Mutating a Minibinder Against a DUF2147 Domain-Containing Protein

A protein surface that is greasy in some places and charged in others asks two things of a binder at once. Apolar side chains must cover the exposed aromatic and aliphatic residues, because burying them away from water is favorable. Polar and charged side chains must answer the lysines, arginines and aspartates around them, because a charge buried without a partner is costly. The target here, a DUF2147 domain-containing protein from Sphingobacteriaceae, poses this problem: tryptophans, a tyrosine and aliphatic residues lie among many basic side chains. The binder is a 63-residue minibinder, helical with loops and rich in acidic residues. Every structure, and every gain, loss or null result below, is a computational estimate, not a measurement.

Target sequence: MGIKNHFMSQFLRFCICLLCCTQSFVAFSFQSEDDILGTWVSEKKNVVINVYKDKGEFRAKILWFNDRDDPSQPRATRKDIHNPDESLRDRLIIGMDVLEGLTFNPKSHRWEKGKIYDPRHGKYWSSVVYFNKKNQMEVKGYWKFEFLSQTLAFDRYKK

Starting binder sequence: QELGPEELEEMSAEMDEINAENGDDDADDLDDIEAVLGKLDLDEEEVEQYRILASMFLFRPAQ

Predicted starting complex, target first:
Amino acid sequence: MGIKNHFMSQFLRFCICLLCCTQSFVAFSFQSEDDILGTWVSEKKNVVINVYKDKGEFRAKILWFNDRDDPSQPRATRKDIHNPDESLRDRLIIGMDVLEGLTFNPKSHRWEKGKIYDPRHGKYWSSVVYFNKKNQMEVKGYWKFEFLSQTLAFDRYKK
Amino acid sequence: QELGPEELEEMSAEMDEINAENGDDDADDLDDIEAVLGKLDLDEEEVEQYRILASMFLFRPAQ
């Protein structure tokens, strides 16, 4: 009377448990490190970047920037004239990398060990990237100590 | 995830229009930089580096 029904109940419980485990594993596999990919607009609307992955690291290139700081050097033709490397000074600022070397750390949920380049001053700084409490992508630049830093928040570009 | 050529032109035109309508976002974010630097025991080179860092995200006319 009970053996056949009991066996089917245990088998069904076992199958449900296996499905729950596979669901959790699949969800875990598709999250987080690629969340910064794509096109981003700064909160102040003064720069647009594209974050992409290359050879296991995350990088970003400039797509647009506010060029009112120097009207004699329009955006379309402005060059990286302050770069400390003379061989890079003829490159356009549009399309150049400004973030490089970022690697995702799942424990901190941050992209870390990166560098950010400031073409106005010809300076490289250490960089980390993370999502802030408003769910914006926040880019931090710092020298020596992360707590002495500057940040810029970005919203995802949506057509 | 990349914008195609037509999408880039549309984005650029949209950003140009937004920035043409906005006033400049001036140096209010730079207030108290000297006060913070003065509280730290930094040499002249360190002070200069932090002043450059403090202005890295400001997109305003050069002085």

In the starting model, the binder's first helix lays Met11 and Met15 against a patch of the target that includes Val48 and Trp64. Its third helix and the loop after it cover a second region around Ile116, Trp125 and Gln150. Acidic binder residues pair with target lysines at the edges. Each round below was built on the working design, meaning the best predicted so far.

The first round combined two mutations, Gln1Leu in the N-terminal loop and Met11Trp in the first helix. Gln1 had packed against the target's Leu37, and Met11 against Val48, Leu63, Trp64 and Tyr157. Following Gln1Leu and Met11Trp, the complex with the target was predicted to be less stable, and the working design was kept. The model of the changed binder was too uncertain to read contacts from, so the cause stays open, as does the share of each mutation.

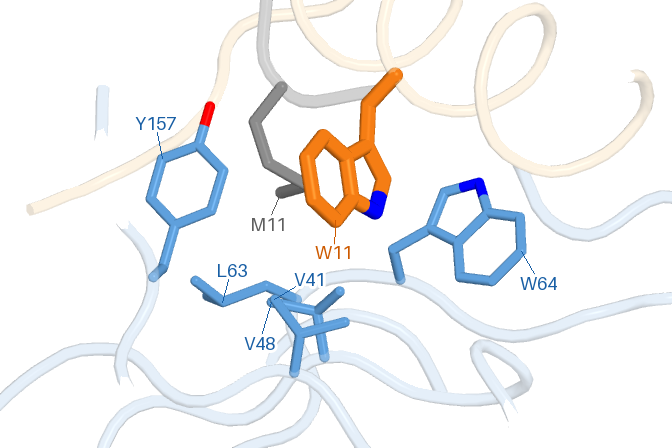
Met11Trp, with the old side chain in gray, the new one in orange and the target's Val41, Val48, Leu63, Trp64 and Tyr157 in blue. Each close-up shows one of several predicted models, with close polar atoms joined by dashes; the discussion ignores those that don't recur across predictions.

The next round tested Met11Phe alone, against the same four target residues. The predicted binding verdict for Met11Phe in the binder: worsened. The working design stood. Phe11 packed on Val41, Val48 and Trp64 but lost Leu63 and Tyr157, and neighboring contacts shifted too. A likely reason is that the rigid ring could not spread over the patch as the flexible methionine had.

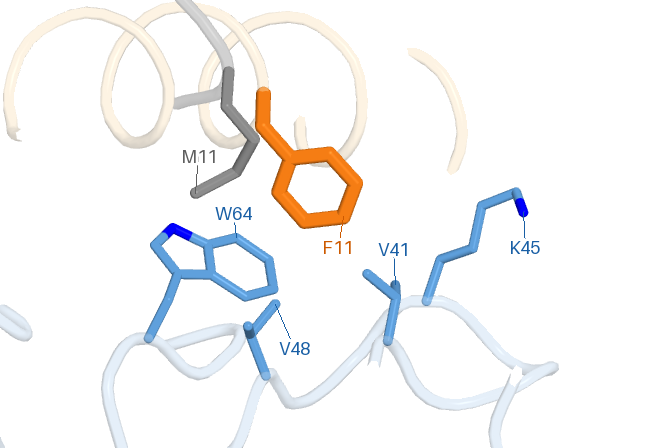
Met11Phe, with the old binder laid onto the new pose, near the target's Val41, Lys45, Val48 and Trp64.

Two mutations came together next: Met56Ser, at the end of the third helix, and Ala62Pro, in the C-terminal loop. Met56 had packed on Ile116, Asp118, Trp125 and Gln150 of the target, while Ala62 made only slight contact with Asp69. When introduced into this binder, the pair was predicted to improve binding, and both mutations were carried forward. Ser56 packed on Asp118, and its backbone hydrogen-bonded to Arg120; Pro62 packed on Asn66 and Asp69. A small polar side chain plausibly suits the surroundings of Asp118 better than methionine, but the gain cannot be divided between the two changes.

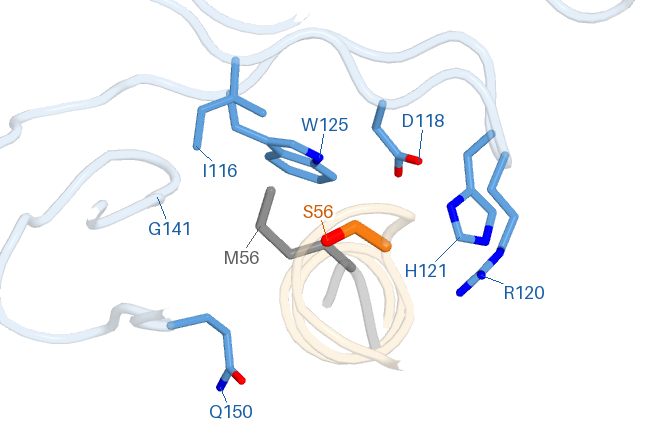
Met56Ser, near the target's Ile116, Asp118, Arg120, His121, Trp125, Gly141 and Gln150.

Leu3Ala, in the N-terminal loop, was then paired with Glu14Lys, in the first helix. Both old residues met the target's Tyr157, Leu3 by packing and Glu14 through a hydrogen bond. Following Leu3Ala and Glu14Lys, the complex was predicted to be less stable, and neither was kept. Ala3 lost its steady contact. Lys14 packed on Tyr157 and hydrogen-bonded to the backbone of Lys158. Placing a positive charge near the target's lysines may have hurt, as may the loss of leucine's apolar surface; the round does not separate them.

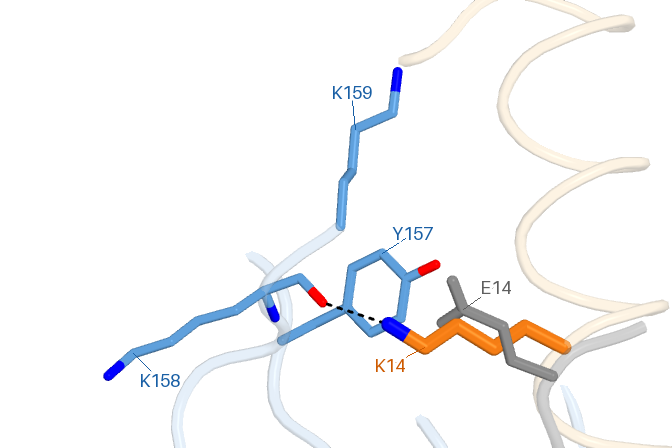
Glu14Lys, near the target's Tyr157, Lys158 and Lys159.

Leu53Phe was tried alone in the third helix, where Leu53 packed on the target's Trp125, Gly141, Tyr142 and Gln150. The predicted binding verdict for Leu53Phe in the binder: improved. Phe53 joined the working design. It kept all four contacts and added Trp143 and Ser149, while the binder's Tyr50 shifted to hydrogen-bond with the backbone of Ser149. The larger aromatic side chain probably covers more of this partly aromatic surface.

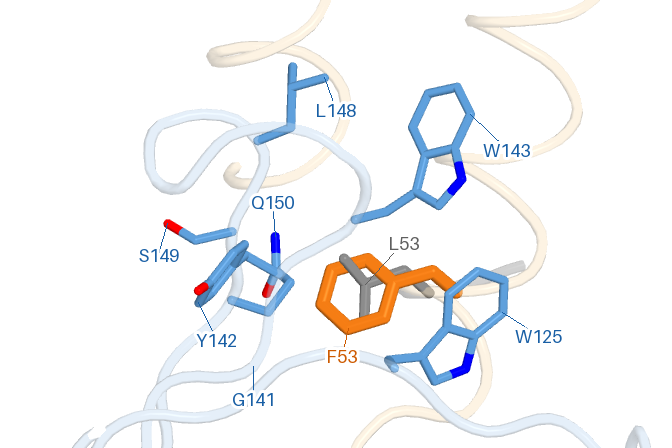
Leu53Phe, near the target's Trp125, Gly141, Tyr142, Trp143, Leu148, Ser149 and Gln150.

The following round joined Glu10Leu, in the first helix, to Tyr50Phe, in the third. Glu10 had formed a salt bridge with the target's Lys159. Tyr50 had packed on Leu148 and Ser149 and hydrogen-bonded to Gln150 and the backbone of Ser149. When introduced into this binder, the pair was predicted to impair binding severely, and the working design stayed as it was. Leu10 touched nothing steadily, though the binder's Glu7 took up a salt bridge with Lys159. Phe50 kept only Leu148. Phenylalanine lacks the hydroxyl needed for the lost hydrogen bonds, which may explain part of the drop, but the two changes were not tested apart.

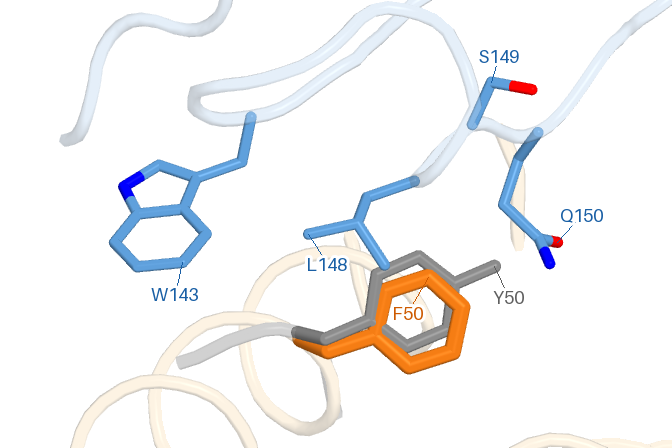
Tyr50Phe, near the target's Trp143, Leu148, Ser149 and Gln150.

Phe53Ala and Phe57Leu came next. Phe53 held the six contacts described above; Phe57, in the loop after the third helix, packed on the target's Ile116, Val139, Lys140, Gly141, Gln150 and Thr151. Following Phe53Ala and Phe57Leu, the complex was predicted to be far less stable, and both were dropped. Ala53 retained only Trp125, and Leu57 made just a glancing contact with Asp118. The loss of apolar surface at position 53 is a likely contributor, though position 57 changed as well.

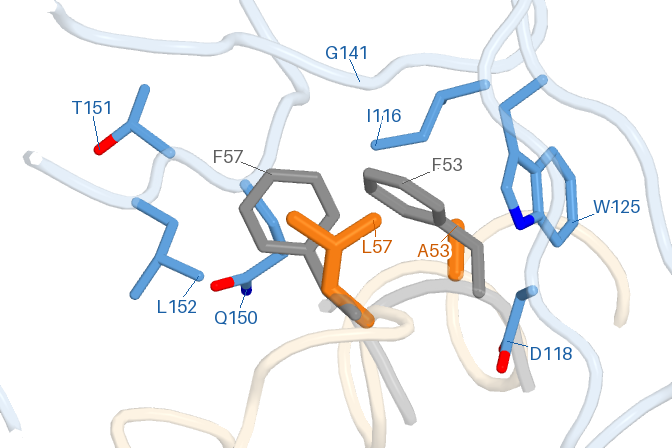
Phe53Ala and Phe57Leu, near the target's Ile116, Asp118, Trp125, Gly141, Gln150, Thr151 and Leu152.

Ile33Thr, in the second helix, was combined with Arg60Leu, in the C-terminal loop. Ile33 only grazed the target's Gln150. Arg60 hydrogen-bonded to Gln150 through its side chain and to Arg120 through its backbone, but sat near the like charge of Lys44. The predicted binding verdict for Ile33Thr with Arg60Leu in the binder: worsened. The working design was retained. Thr33 still grazed Gln150, while Leu60 packed on Lys44. Leucine removes the charge clash but cannot replace the side-chain hydrogen bond, a plausible cost if position 60 was responsible.

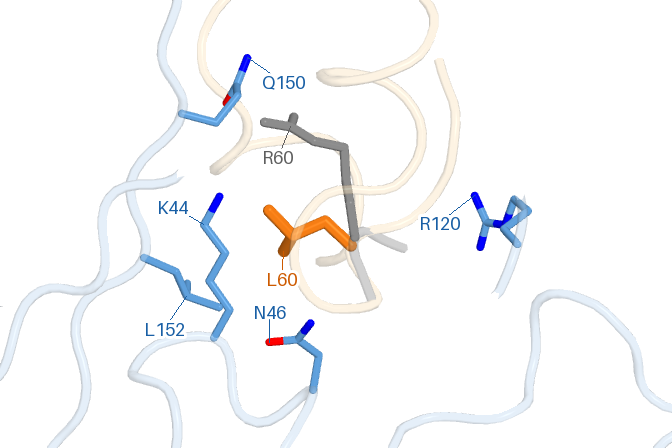
Arg60Leu, near the target's Lys44, Asn46, Arg120, Gln150 and Leu152.

Asp29Glu, in a loop, was paired with Phe57Asn. Asp29 made a salt bridge with the target's Lys44, and Phe57 had the broad contacts already listed. When introduced into this binder, the two were predicted to impair binding severely, so neither entered the working design. Glu29 lost the lysine despite keeping the negative charge, and Asn57 only brushed Arg120 and Gln150. A polar side chain replacing phenylalanine on largely apolar surface may have been costly, but the lost salt bridge is confounded with it.

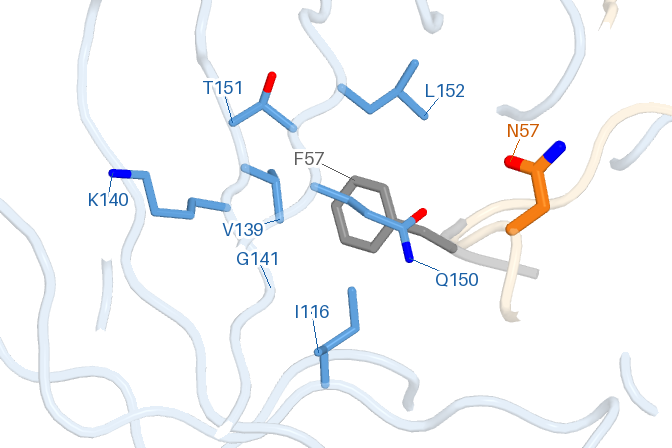
Phe57Asn, near the target's Ile116, Val139, Lys140, Gly141, Gln150, Thr151 and Leu152.

Met15Leu was a single change in the first helix, where Met15 packed on the target's Val41, Lys45, Val48 and Trp64. Following Met15Leu, the complex was predicted to be less stable, and Met15 remained. Leu15 kept Lys45 and Trp64 but lost both valines. Leucine's shorter side chain probably reaches less of the patch, although contacts elsewhere in the helix also moved.

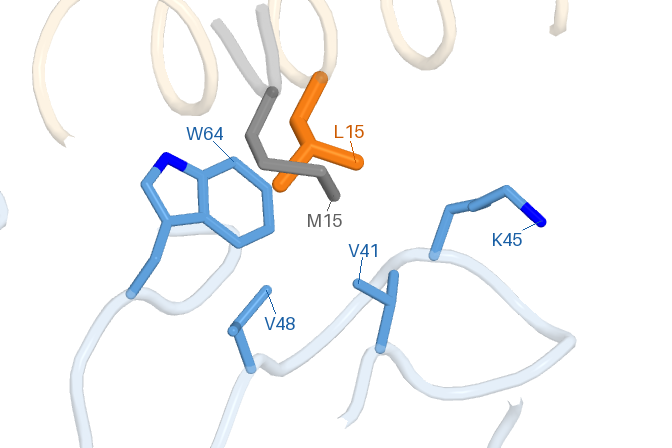
Met15Leu, near the target's Val41, Lys45, Val48 and Trp64.

Glu2Leu, in the N-terminal loop, then accompanied Ala54Lys, in the third helix. Glu2 formed a salt bridge with the target's Lys61, and Ala54 packed on Gln150. The predicted binding verdict for Glu2Leu with Ala54Lys in the binder: worsened. Both were set aside. Leu2 scarcely met Asn50; Lys54 still packed on Gln150, while Tyr50 lost its hydrogen bonds nearby. These contacts do not settle which mutation did the harm.

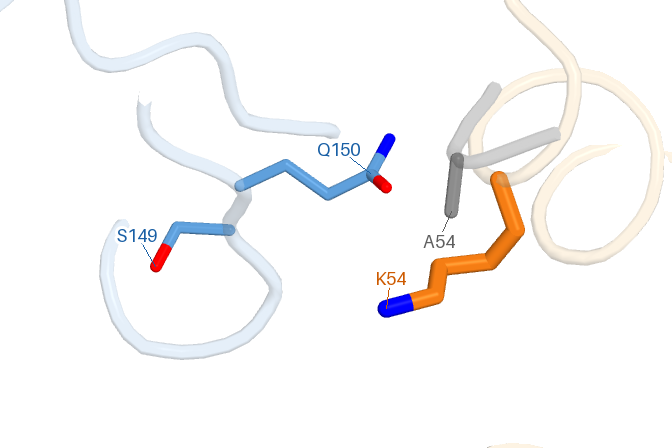
Ala54Lys, near the target's Ser149 and Gln150.

Ser56Asp returned to the end of the third helix. Ser56 now hydrogen-bonded to the target's Asp118 and His121 and packed on Arg120. When introduced into this binder, Ser56Asp was predicted to impair binding, and serine was kept. Asp56 gained a salt bridge with Arg120 and still hydrogen-bonded to His121, but its negative charge lay close to that of Asp118. That repulsion probably outweighed the new attraction.

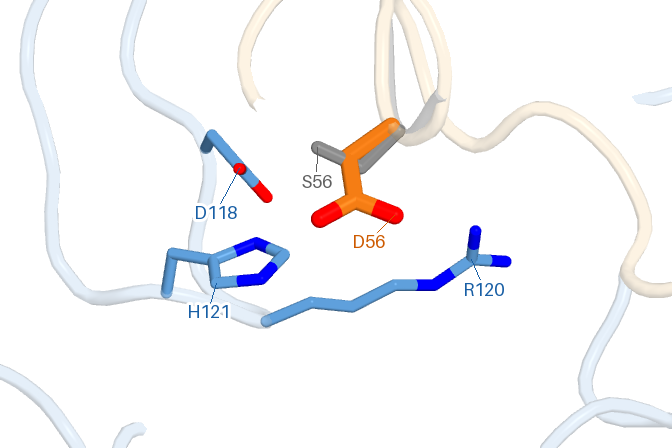
Ser56Asp, near the target's Asp118, Arg120 and His121.

Glu14Pro, in the first helix, was tested with Glu46Leu, in the third. Glu14 hydrogen-bonded to the target's Tyr157; Glu46 packed on Trp143 and made a salt bridge with Lys144. Following Glu14Pro and Glu46Leu, the complex was predicted to be far less stable, and the working design was unchanged. Pro14 barely met Tyr157, and Leu46 kept Trp143 but not the salt bridge. Proline is poorly tolerated inside helices, a likely part of the cost, though the losses cannot be assigned separately.

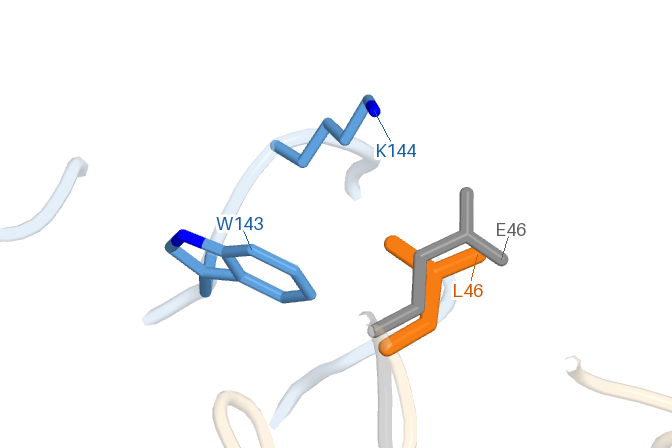
Glu46Leu, near the target's Trp143 and Lys144.

Met11Glu put a charge where Met11 packed on the target's Val48, Leu63, Trp64 and Tyr157. The predicted binding verdict for Met11Glu in the binder: much worsened. Methionine stayed. Glu11 retained only faint contact with Tyr157, and the salt bridges from Glu2 and Glu10 disappeared as well. A negative charge is a poor match for a mostly apolar patch, the probable reason for the large drop.

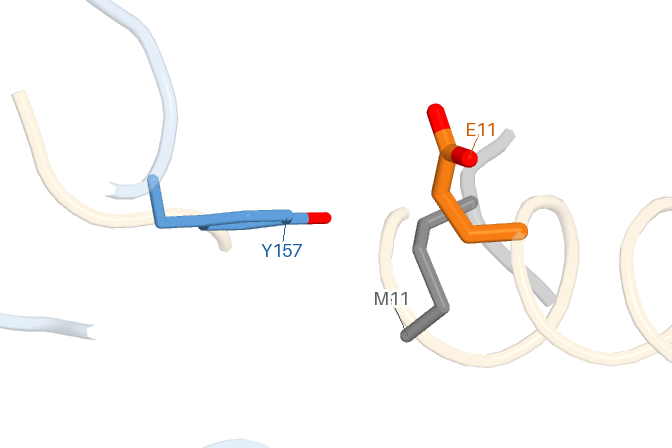
Met11Glu, with the old binder laid onto the new pose, near the target's Tyr157.

Asn22Glu changed a residue near the end of the first helix whose only contact was a hydrogen bond from its backbone to the target's Arg68. When introduced into this binder, Asn22Glu was predicted to have almost no effect on binding, and it was not carried forward. Glu22 made no steady contact. The old side chain had made none either, which probably explains the small effect.

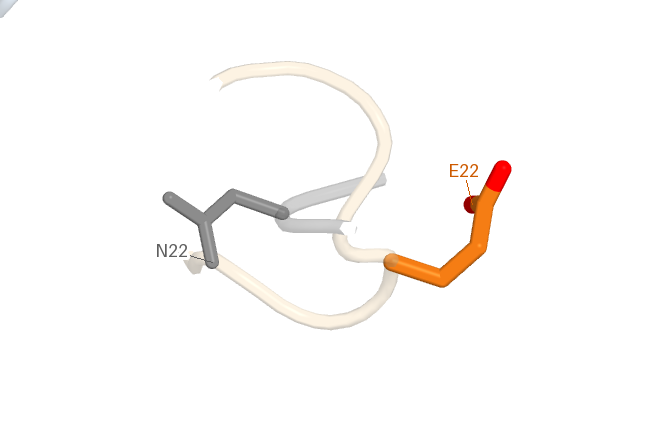
Asn22Glu, with the old binder laid onto the new pose and no target residue close enough to be drawn.

Asn19Gln lengthened a side chain in the first helix. Asn19 packed on the target's Trp64, hydrogen-bonded to Asn66 and, through its backbone, to Arg68. Following Asn19Gln, the complex was predicted to be more stable, and Gln19 entered the working design. It packed on Trp64, Asn66 and Arg68, kept the backbone bond, and hydrogen-bonded to Asp67 and Arg75. The longer amide side chain probably reaches more polar partners without adding charge.

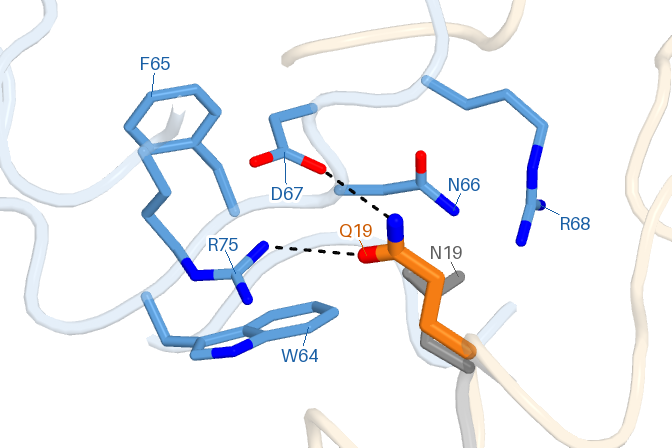
Asn19Gln, near the target's Trp64, Phe65, Asn66, Asp67, Arg68 and Arg75.

Glu2Gln tested the salt bridge to the target's Lys61 by itself. The predicted binding verdict for Glu2Gln in the binder: about steady. Glu2 was retained. Gln2 only grazed Asn50 and Lys61. Removing the charge cost little, so this salt bridge probably contributes little overall.

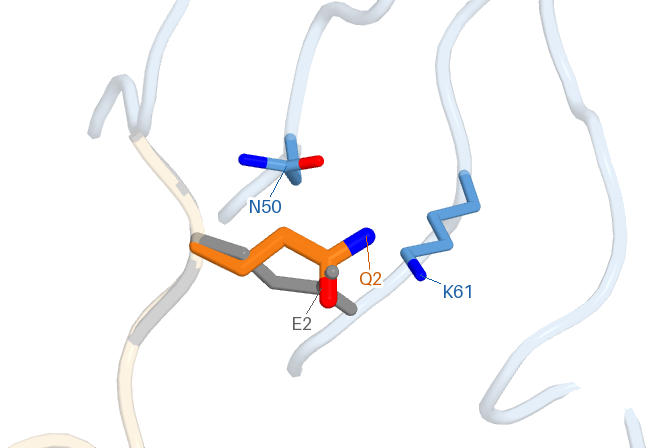
Glu2Gln, near the target's Asn50 and Lys61.

Asn22Leu was joined to Phe57Pro. Asn22 now had no steady contact, whereas Phe57 packed on the target's Ile116, Val139, Lys140, Gly141, Gln150, Thr151 and Leu152. When introduced into this binder, the pair was predicted to have almost no effect on binding, and the working design was left alone. Leu22 lightly touched Lys44 and Arg68; Pro57 barely reached Gln150. The contacts do not explain why so much lost packing cost so little.

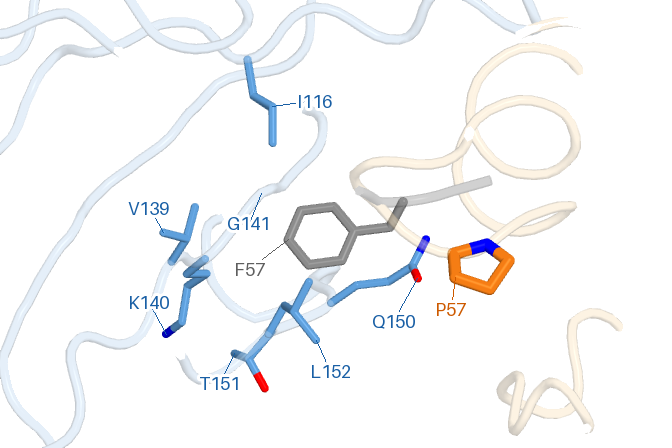
Phe57Pro, near the target's Ile116, Val139, Lys140, Gly141, Gln150, Thr151 and Leu152.

The best design overall was therefore the working design formed by Asn19Gln, which also carries Met56Ser, Ala62Pro and Leu53Phe. It was predicted to bind far better than the starting binder.

Final binder sequence: QELGPEELEEMSAEMDEIQAENGDDDADDLDDIEAVLGKLDLDEEEVEQYRIFASSFLFRPPQ

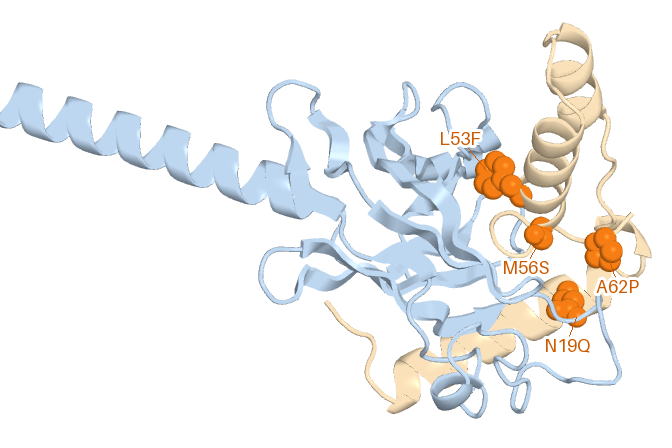
The whole final complex, with the target in pale blue, the binder in pale orange and the side chains that differ from the start as orange spheres.

For this target, the predictions favor apolar side chains matched to each patch. Position 11 wants methionine over the target's Val48, Leu63, Trp64 and Tyr157: phenylalanine was predicted to be worse and glutamate far worse. Position 15 favors methionine over leucine on the neighboring surface. Position 53 favors phenylalanine over leucine against Trp125, Gly141 and Tyr142.

Polar positions need equal care. Position 19 favors glutamine over asparagine, reaching Asp67 and Arg75. At position 56, serine is favored over aspartate, whose charge sits too near Asp118; serine's advantage over methionine is less certain, because Ala62Pro came with it. Positions 2 and 22 look tolerant, at least of Glu2Gln and Asn22Glu.

Other lessons remain tentative. Tyr50, Arg60, Glu14 and Glu46 make sensible polar contacts, but their replacements were tested only alongside other mutations. Phe57 covers much apolar surface, yet its three replacements, all in pairs, gave conflicting results, so its importance is unresolved. The clearest things to avoid are a charge in the apolar patch under position 11 and a negative charge beside Asp118; proline within the first helix is also a likely risk.